Researcher: The target is the ribonuclease VapC from Cyanophyceae: MGYLLDTNIVTAILKDNQVVVERLSAVRLQGKDVFISCITYLETEAGLLAVKATKKLARFQNLCRTDLRVLLLDTMEIVHQAAAISADLRLKGTPIQMADILIAATAISYNLIVVSDDSDMLRVQGLIVENWRR

The starting minibinder is: NSRWRGRKGGEGLTRAQRREALEDGLEDLPILETNLEKLKKFPNAKKNKKELAELSKVIKQIRELLKAGIKMDVNKVEEKVLEAEEIVKEIMSN

In silico complex, binder last:
């Protein structure tokens, strides 16, 4: 069983939020896999490049080599899951951002728990959520 | 491992620290309740009936503990939240 971290959680790790860092360490010591979507990778890298945070970018890249695994949007299963999520939330009148839909679809496709502090993720049917912040 | 690890699971906590722990538990409760309702709809729900019942029971225990407010047993709430999270992972793995 494994976890998929959303972008806010990765950002918290890079800012040395002790609660999140300690949870990541504990989960890894339990032998659990921790992933991010390539969407989170894109958002994190773009944000760090935009503010020229060279040290944080290097730390992020190293984190992805040591403690995180990056999952691509490389199956039609992820696409079908994303479409189903988007349609369900649109019919309910409570849409969420496409980036979050893609992250959620990746997690559902790989049977992962999403780590997120965003209450919008709770609206995604089939998505199991934990919050590691606070 | 708990999001309330900031000051030794509750012993010696100030009133402000106890309020923070209470707020964290109150935030965890709807997440766990929502996860339970989602897991009841998973294809494997039938073979996890005992685990789903256990999860429901642990969530009720968390809800009852939180009723004490800032005077709640912070260690026990922490323990029960972690227990609930482990049951969720067990169901997802079965």
């Amino acid at each position: 069983m494994g976890y998929l971290l959303d972008t806010n959680i990765v950002t918290a790790i890079l800012k040395d939020n002790q609660v999140v860092v300690e949870r990541l360490s504990a989960v890894r010591l339990q032998g659990k896999d921790v992933f991010i979507s390539c969407i989170t990778y894109l958002e994190t890298e773009a944000g760090l490049l935009a503010v020229k945070a060279t040290k944080k970018l290097a730390r992020f890249q190293n984190l992805c080599r040591t403690d995180l695994r990056v999952l691509l949007l490389d199956t039609m299963e992820i696409v079908h899951q994303a479409a189903a999520i988007s349609a369900d939330l649109r019919l309910k009148g409570t849409p969420i951002q496409m980036a979050d839909i893609l992250i959620a679809a990746t997690a559902i496709s790989y049977n992962l728990i999403v780590v997120s502090d965003d209450s919008d993720m709770l609206r995604v049917q089939g998505l199991i959520v934990e919050n590691w912040r606070r | 491992n708990s999001r309330w690890r900031g000051r030794k699971g509750g012993e010696g906590l100030t009133r402000a620290q106890r309020r923070e722990a209470l707020e964290d538990g109150l935030e965890d409760l709807p997440i766990l309740e929502t996860n339970l309702e989602k897991l009841k709809k998973f294809p494997n729900a039938k073979k996890n009936k005992k685990e789903l019942a256990e999860l429901s029971k642990v969530i009720k225990q968390i809800r009852e503990l939180l009723k004490a407010g800032i005077k709640m047993d912070v260690n026990k709430v922490e323990e029960k939240v972690l227990e609930a999270e482990e049951i969720v992972k067990e169901i997802m793995s079965n």

Modeller: Every structure and binding outcome here is computed from predicted interfaces, not measured.

Researcher: What do binder edits R3K, E20D, E23V and N35Q do? R3 and, faintly, E23 touch target R134, and E20 has no stable partner. N35 rests on target I128 and hydrogen-bonds to V129's backbone.

Modeller: The mutant ranks far lower than the start, with no reliable pose. Glutamine may be too long for that backbone bond, but no edit is isolated.

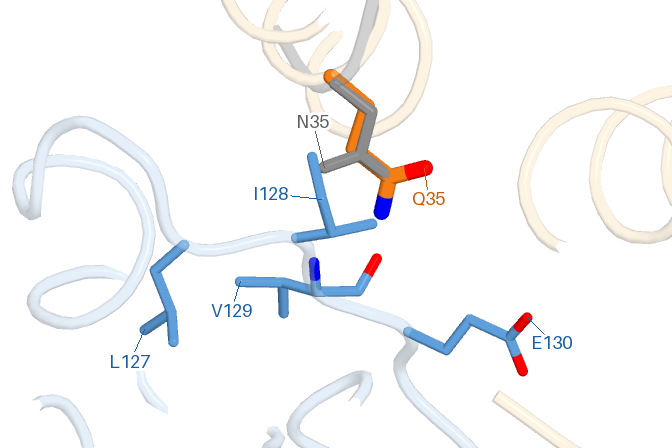
N35Q overlaid on the earlier pose by target L127 to E130, with the old side chain gray, the new orange and the target blue. In every panel, a dashed line is a polar contact in that particular model; the discussion ignores those that don't recur across predictions.

Researcher: And S2V, E27V, E85K and M92L? S2 grazes target R23, and E27 target N131. E85 salt-bridges target R23 beside E130, while M92 lies against target M1, N111, I113 and I128.

Modeller: The predicted effect is strongly negative. V2 has no partner, V27 meets target N131, and L92 keeps most contacts. K85 puts a positive charge beside target R23, plausibly turning attraction into repulsion.

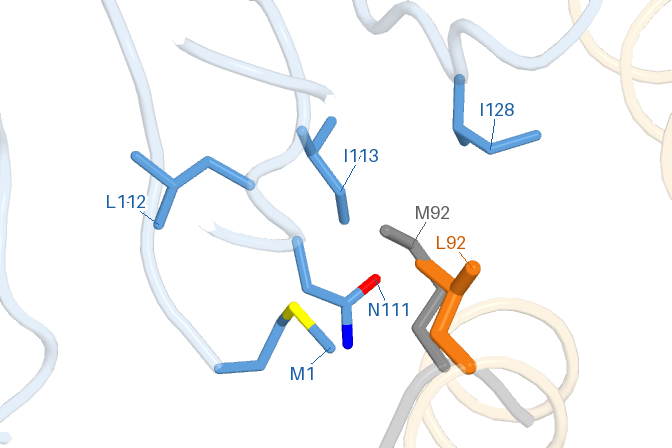
M92L among target M1, N111, I113 and I128.

Researcher: What about E23R, K38A, E85K and V88A? K38 hydrogen-bonds to the target backbone at L122, V124 and L127, and V88 brushes target I128.

Modeller: It is far inferior by the score. A38 touches only target G126, R23 and A88 on the binder lack partners, and K85 again faces target R23. Repulsion and lost hydrogen bonds may both contribute.

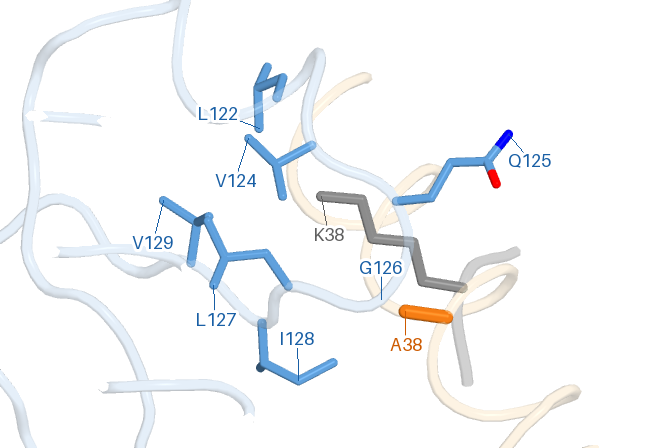
K38A beside target L122, V124, G126 and L127.

Researcher: And N75D, V88I and K89Y? N75 has no partner. K89 contacts target M1 and I113, hydrogen-bonds to Y3 and salt-bridges E130.

Modeller: This ranks higher and becomes the working design. Y89 lies against target M1, Y3, K32 and I113, I88 grazes target I113 and I128, and binder E86 gains a salt bridge to target K32. An uncharged ring probably suits this largely hydrophobic patch, though the other edits may share the credit.

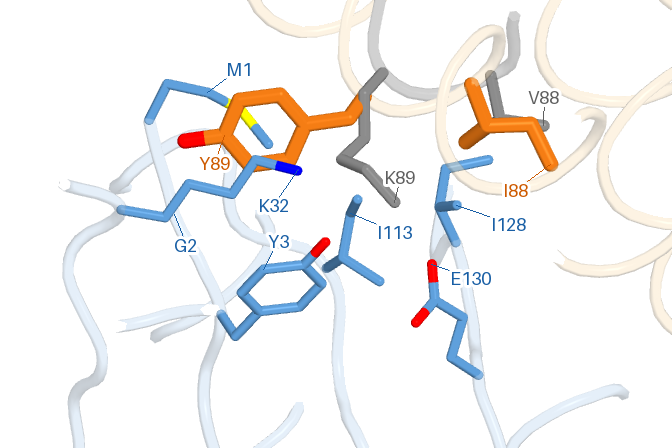
K89Y and V88I near target M1, Y3, K32, I113 and I128.

Researcher: What of N1K, N35A, F42L and E85V? N1 touches target A26, F42 covers target G126 and I128, and N35 and E85 hold their backbone bond and salt bridge.

Modeller: It is a much poorer predicted binder, with no dependable placement. Alanine and valine cannot make those polar links, which may be why.

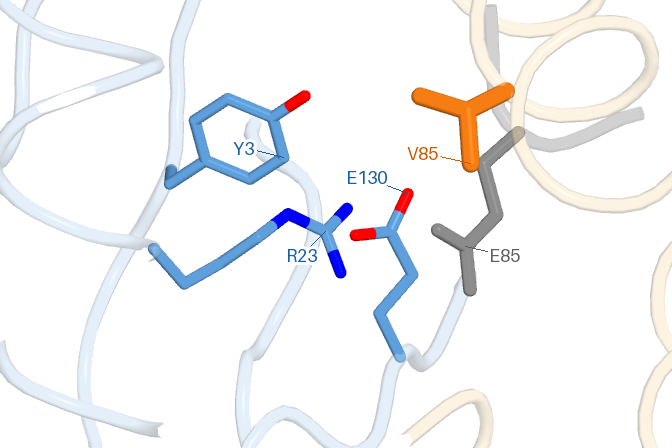
E85V overlaid on the earlier pose near target Y3, R23 and E130.

Researcher: And N1H, E27Y, Q61E and L82F? In the working design E27 salt-bridges target R134, L82 skims target R23, and Q61 has no partner.

Modeller: The rank is essentially unchanged, so the edits are dropped. Y27 touches target N131 and bonds to D117's backbone, while H1 and F82 meet target R23. These gains may offset the lost bridge.

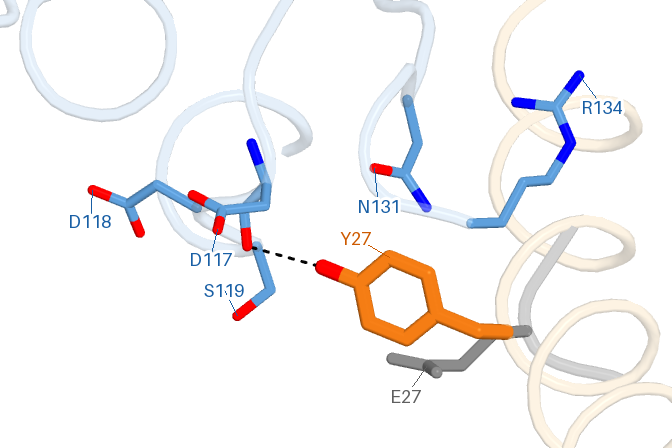
E27Y near target D117, N131 and R134.

Researcher: How about E85Y, Y89D and S93M? E85 pairs with target R23, Y89 covers the patch around target Y3, and S93 grazes target M1.

Modeller: That ranks far lower. D89 bonds to target Y3 and K32 but leaves M1 and I113, Y85 lacks the salt bridge, and M93 adds little. Polar bonds seem a poor substitute for the ring's packing.

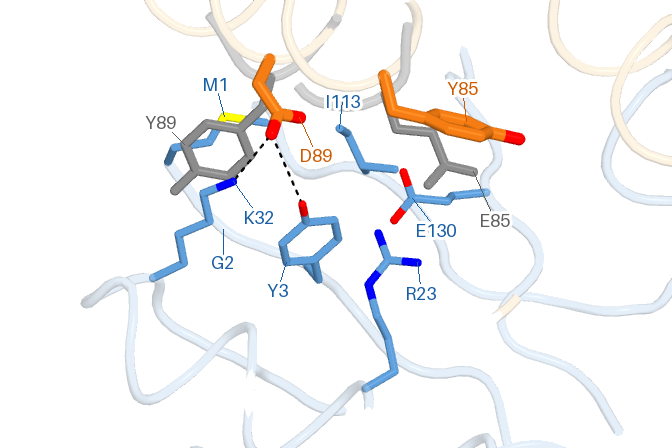
Y89D and E85Y near target Y3, R23, K32 and E130.

Researcher: And E27K, F42Y and Y89E, which alter the contacts with target R134, G126 and I128, and the Y3 patch?

Modeller: The predicted effect is negative. K27 loses contact, while Y42 adds a bond to target G126's backbone. E89 bridges to target K32 in place of binder E86, but sits near the like-charged target E130. Repulsion and reduced packing may outweigh the gains.

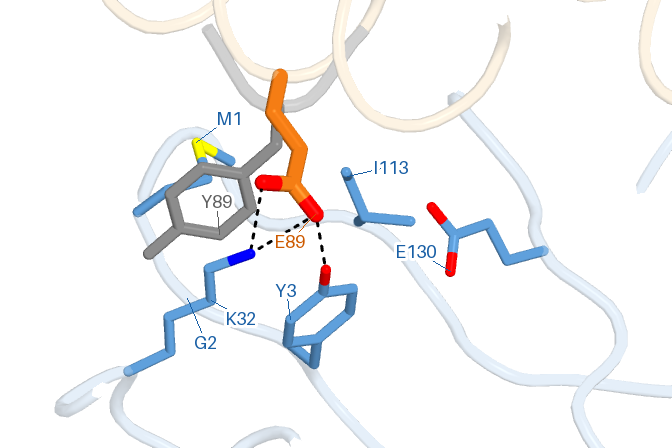
Y89E near target M1, Y3, K32 and E130.

Researcher: What about L39M, E86M and M92F? L39 and M92 both touch target I128, and E86 pairs with target K32.

Modeller: By the score it is far inferior, and its pose is uncertain. A rigid ring may fit badly where methionine bends, but there are no contacts to confirm this.

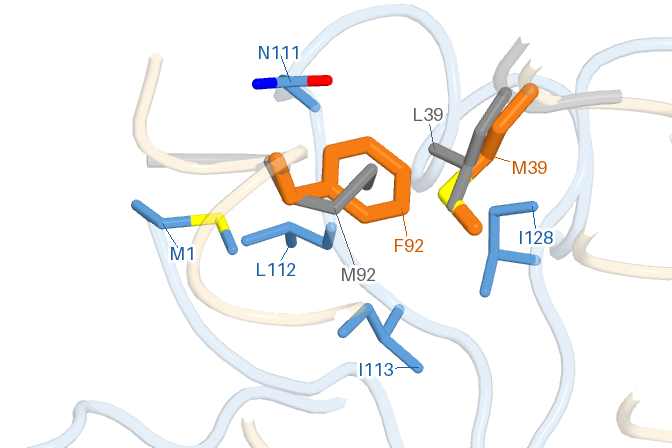
M92F and L39M near target M1, N111, I113 and I128.

Researcher: And I31M, K38F and E85N? I31 touches target L122, K38 bonds to the nearby backbone, and E85 bridges to target R23.

Modeller: It ranks about level and is not kept. M31 spans target L122, V129, E130 and N131, F38 rests on target Q125 and G126, and N85 touches target E130. Broader packing may compensate for the missing polar bonds.

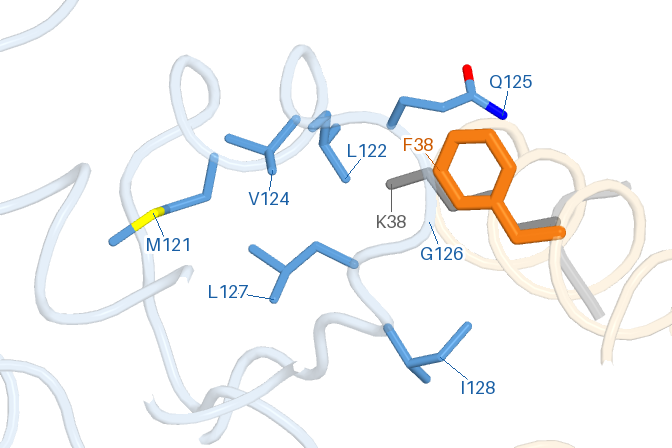
K38F beside target L122, Q125, G126 and L127.

Researcher: What do N35M, F42V, M92W and S93W do? The first three positions surround target I128, and S93 brushes target M1.

Modeller: Predicted binding is much poorer, with no trustworthy pose. Losing N35's backbone bond or crowding from the tryptophans could be responsible.

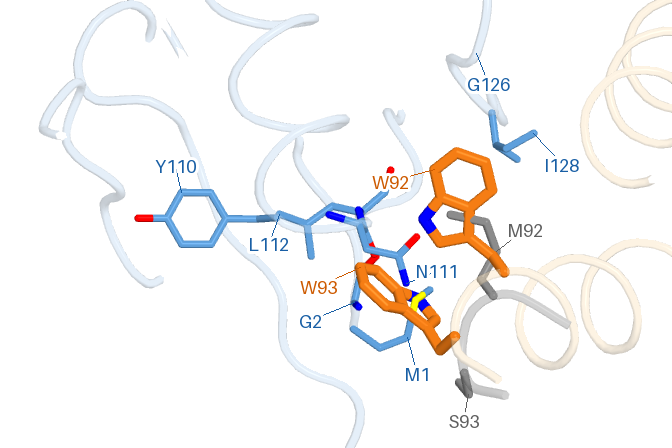
M92W and S93W overlaid on the earlier pose near target M1, N111 and I128.

Researcher: And Q17E, E27H, D28Q and L32Q? Of these, only E27 has a steady partner, target R134.

Modeller: The predicted effect is neutral, so the working design stands. H27 hydrogen-bonds to target N131 and Q28 to its backbone, perhaps balancing the lost salt bridge.

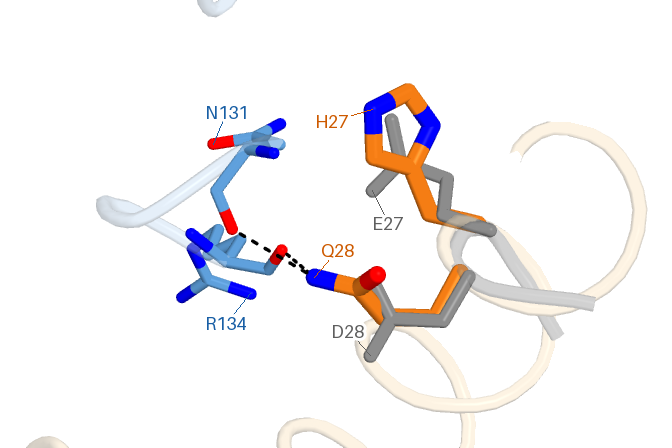
E27H and D28Q near target N131 and R134.

Researcher: How about E27D, N35E, F42L and Y89H? Their present partners include target R134, V129, G126 and Y3, respectively.

Modeller: This mutant ranks far lower and cannot be placed reliably. Unlike asparagine, glutamate has no side-chain donor for a backbone carbonyl, which is one possible cause among several.

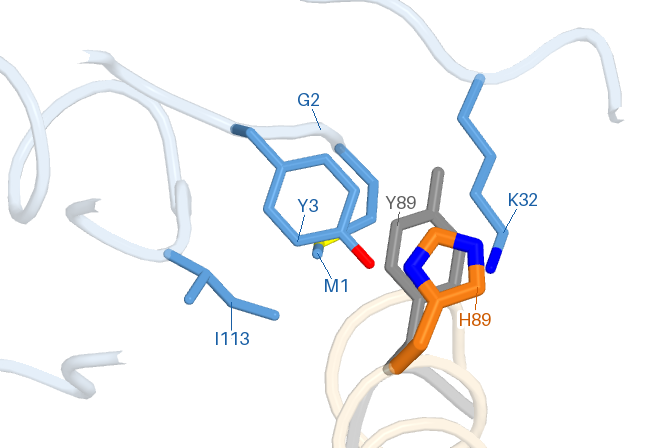
Y89H overlaid on the earlier pose near target M1, Y3, K32 and I113.

Researcher: And N1S, Q17E, D28E and Y89R? N1 touches target A26 and Y89 the Y3 patch, while Q17 and D28 lack partners.

Modeller: It is inferior by the score. S1 only grazes target R23. R89 keeps target M1, Y3 and I113 and salt-bridges E130, but lies near the target's positive R23 and K32. With both charges nearby, this site seems to prefer neutral tyrosine.

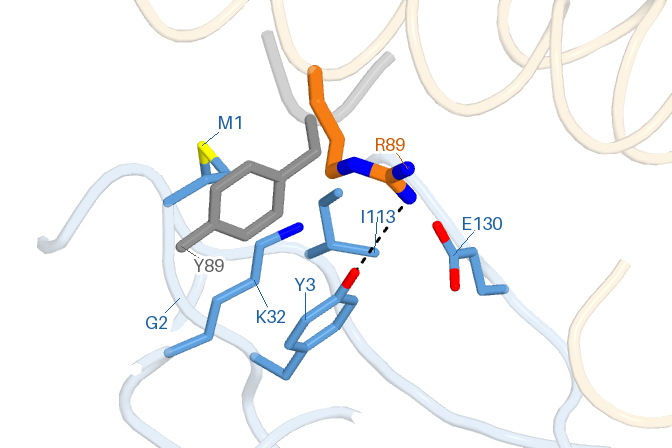
Y89R near target Y3, K32, I113 and E130.

Researcher: What of D28Q, P30E, T34I and V74I? T34 skims target L122, and the others make no lasting contact.

Modeller: This is a better predicted binder and becomes the working design. I34 settles against target L122, and Q28 bonds to target N131's backbone and touches R134. Binder E27 trades its salt bridge for a bond to target N131. Since D28Q also appears in a neutral mutant, the gain may involve I34's packing or a steadier helix without proline.

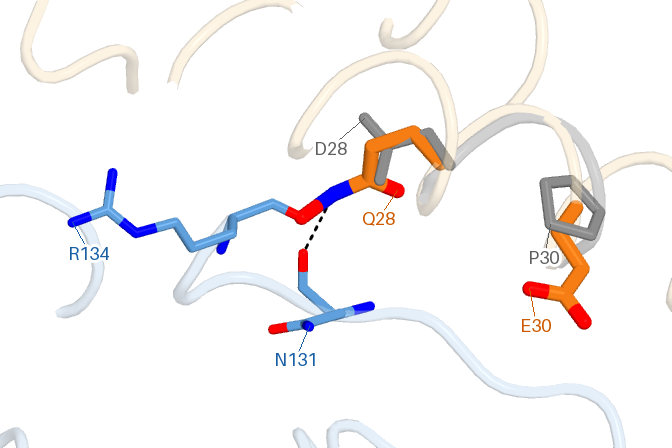
D28Q and P30E with target N131 and R134.

Researcher: And E27R, L39G, E86V and S93V? The old residues meet target N131, I128, K32 and, lightly, M1, respectively.

Modeller: The predicted effect is large and negative. V93 rests on target M1, but R27 loses the hydrogen bond, and G39 and V86 lose contact. Uncovering target I128, breaking the salt bridge and loosening the helix with glycine could all matter.

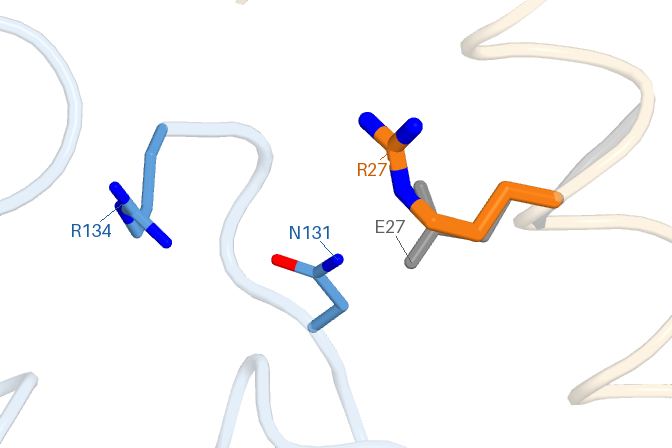
E27R near target N131 and R134.

Researcher: What about E27D, L39M, E85G and E86L? E27 and L39 contact target N131 and I128, while E85 and E86 bridge to target R23 and K32.

Modeller: It ranks much lower. M39 keeps target I128, but D27 loses contact and both salt bridges vanish. Removing that acidic pair probably contributes, and glycine may weaken the helix.

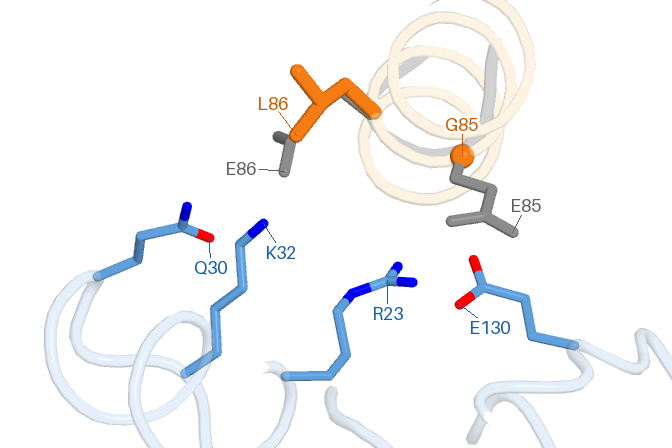
E85G and E86L near target R23, K32 and E130.

Researcher: And N1D, R3Q and F42M? N1 now touches target R23, R3 target V19 and R134, and F42 target G126 and I128.

Modeller: The score scarcely moves, and the edits are not kept. D1 and Q3 have no steady partners, and M42 just brushes target N111, suggesting these loop contacts are dispensable.

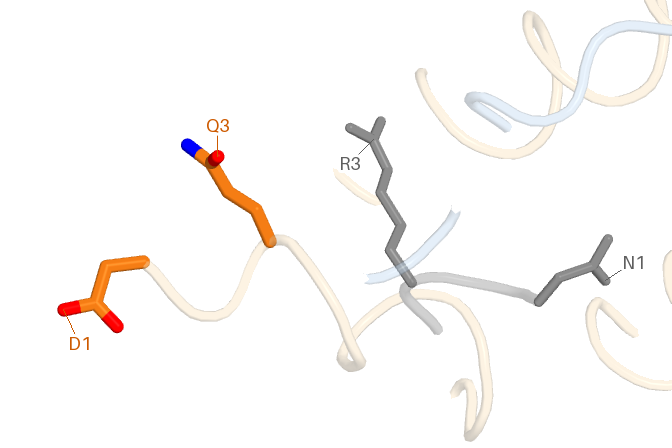
R3Q and N1D, with the old binder overlaid on the new pose.

Researcher: Which design is best overall?

Modeller: The one carrying D28Q, P30E, T34I, V74I, N75D, V88I and K89Y, which has a confidently predicted interface and ranks far higher than the start: NSRWRGRKGGEGLTRAQRREALEDGLEQLEILEINLEKLKKFPNAKKNKKELAELSKVIKQIRELLKAGIKMDIDKVEEKVLEAEEIIYEIMSN

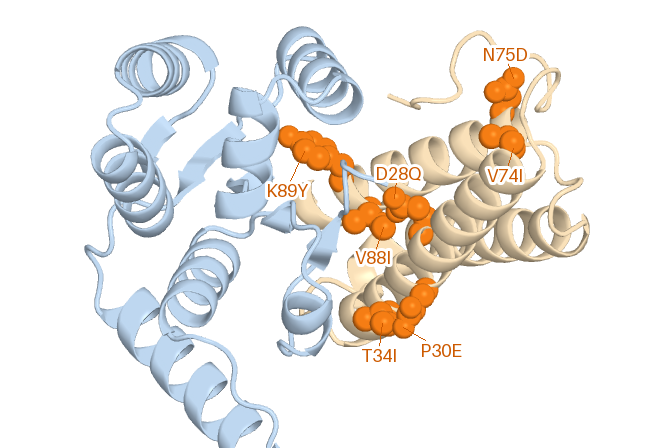
The final complex, with the target pale blue, the binder pale orange and changed side chains as orange spheres.

Researcher: What does this target want from a binder?

Modeller: The edits come in groups, so individual roles are inferred. On the binder's third helix, the predictions favor tyrosine at 89 and flexible methionine at 92 over the patch formed by target M1, Y3 and I113, with glutamates at 85 and 86 facing target R23 and K32.

On the first helix, they favor hydrophobic residues at 31, 34 and 39 against target L122 and I128, and side chains that bond to the target backbone: Q28, N35 and K38. Every mutant replacing N35 loses its reliable pose, whereas new packing may compensate for changes at 38 and 85. The binder's N-terminal loop and positions 27 and 42 appear more tolerant.

The predictions argue against either charge at 89, positive charge at 85, bulky rings at 92, glycine in the contacting helices, and removing both glutamates at 85 and 86.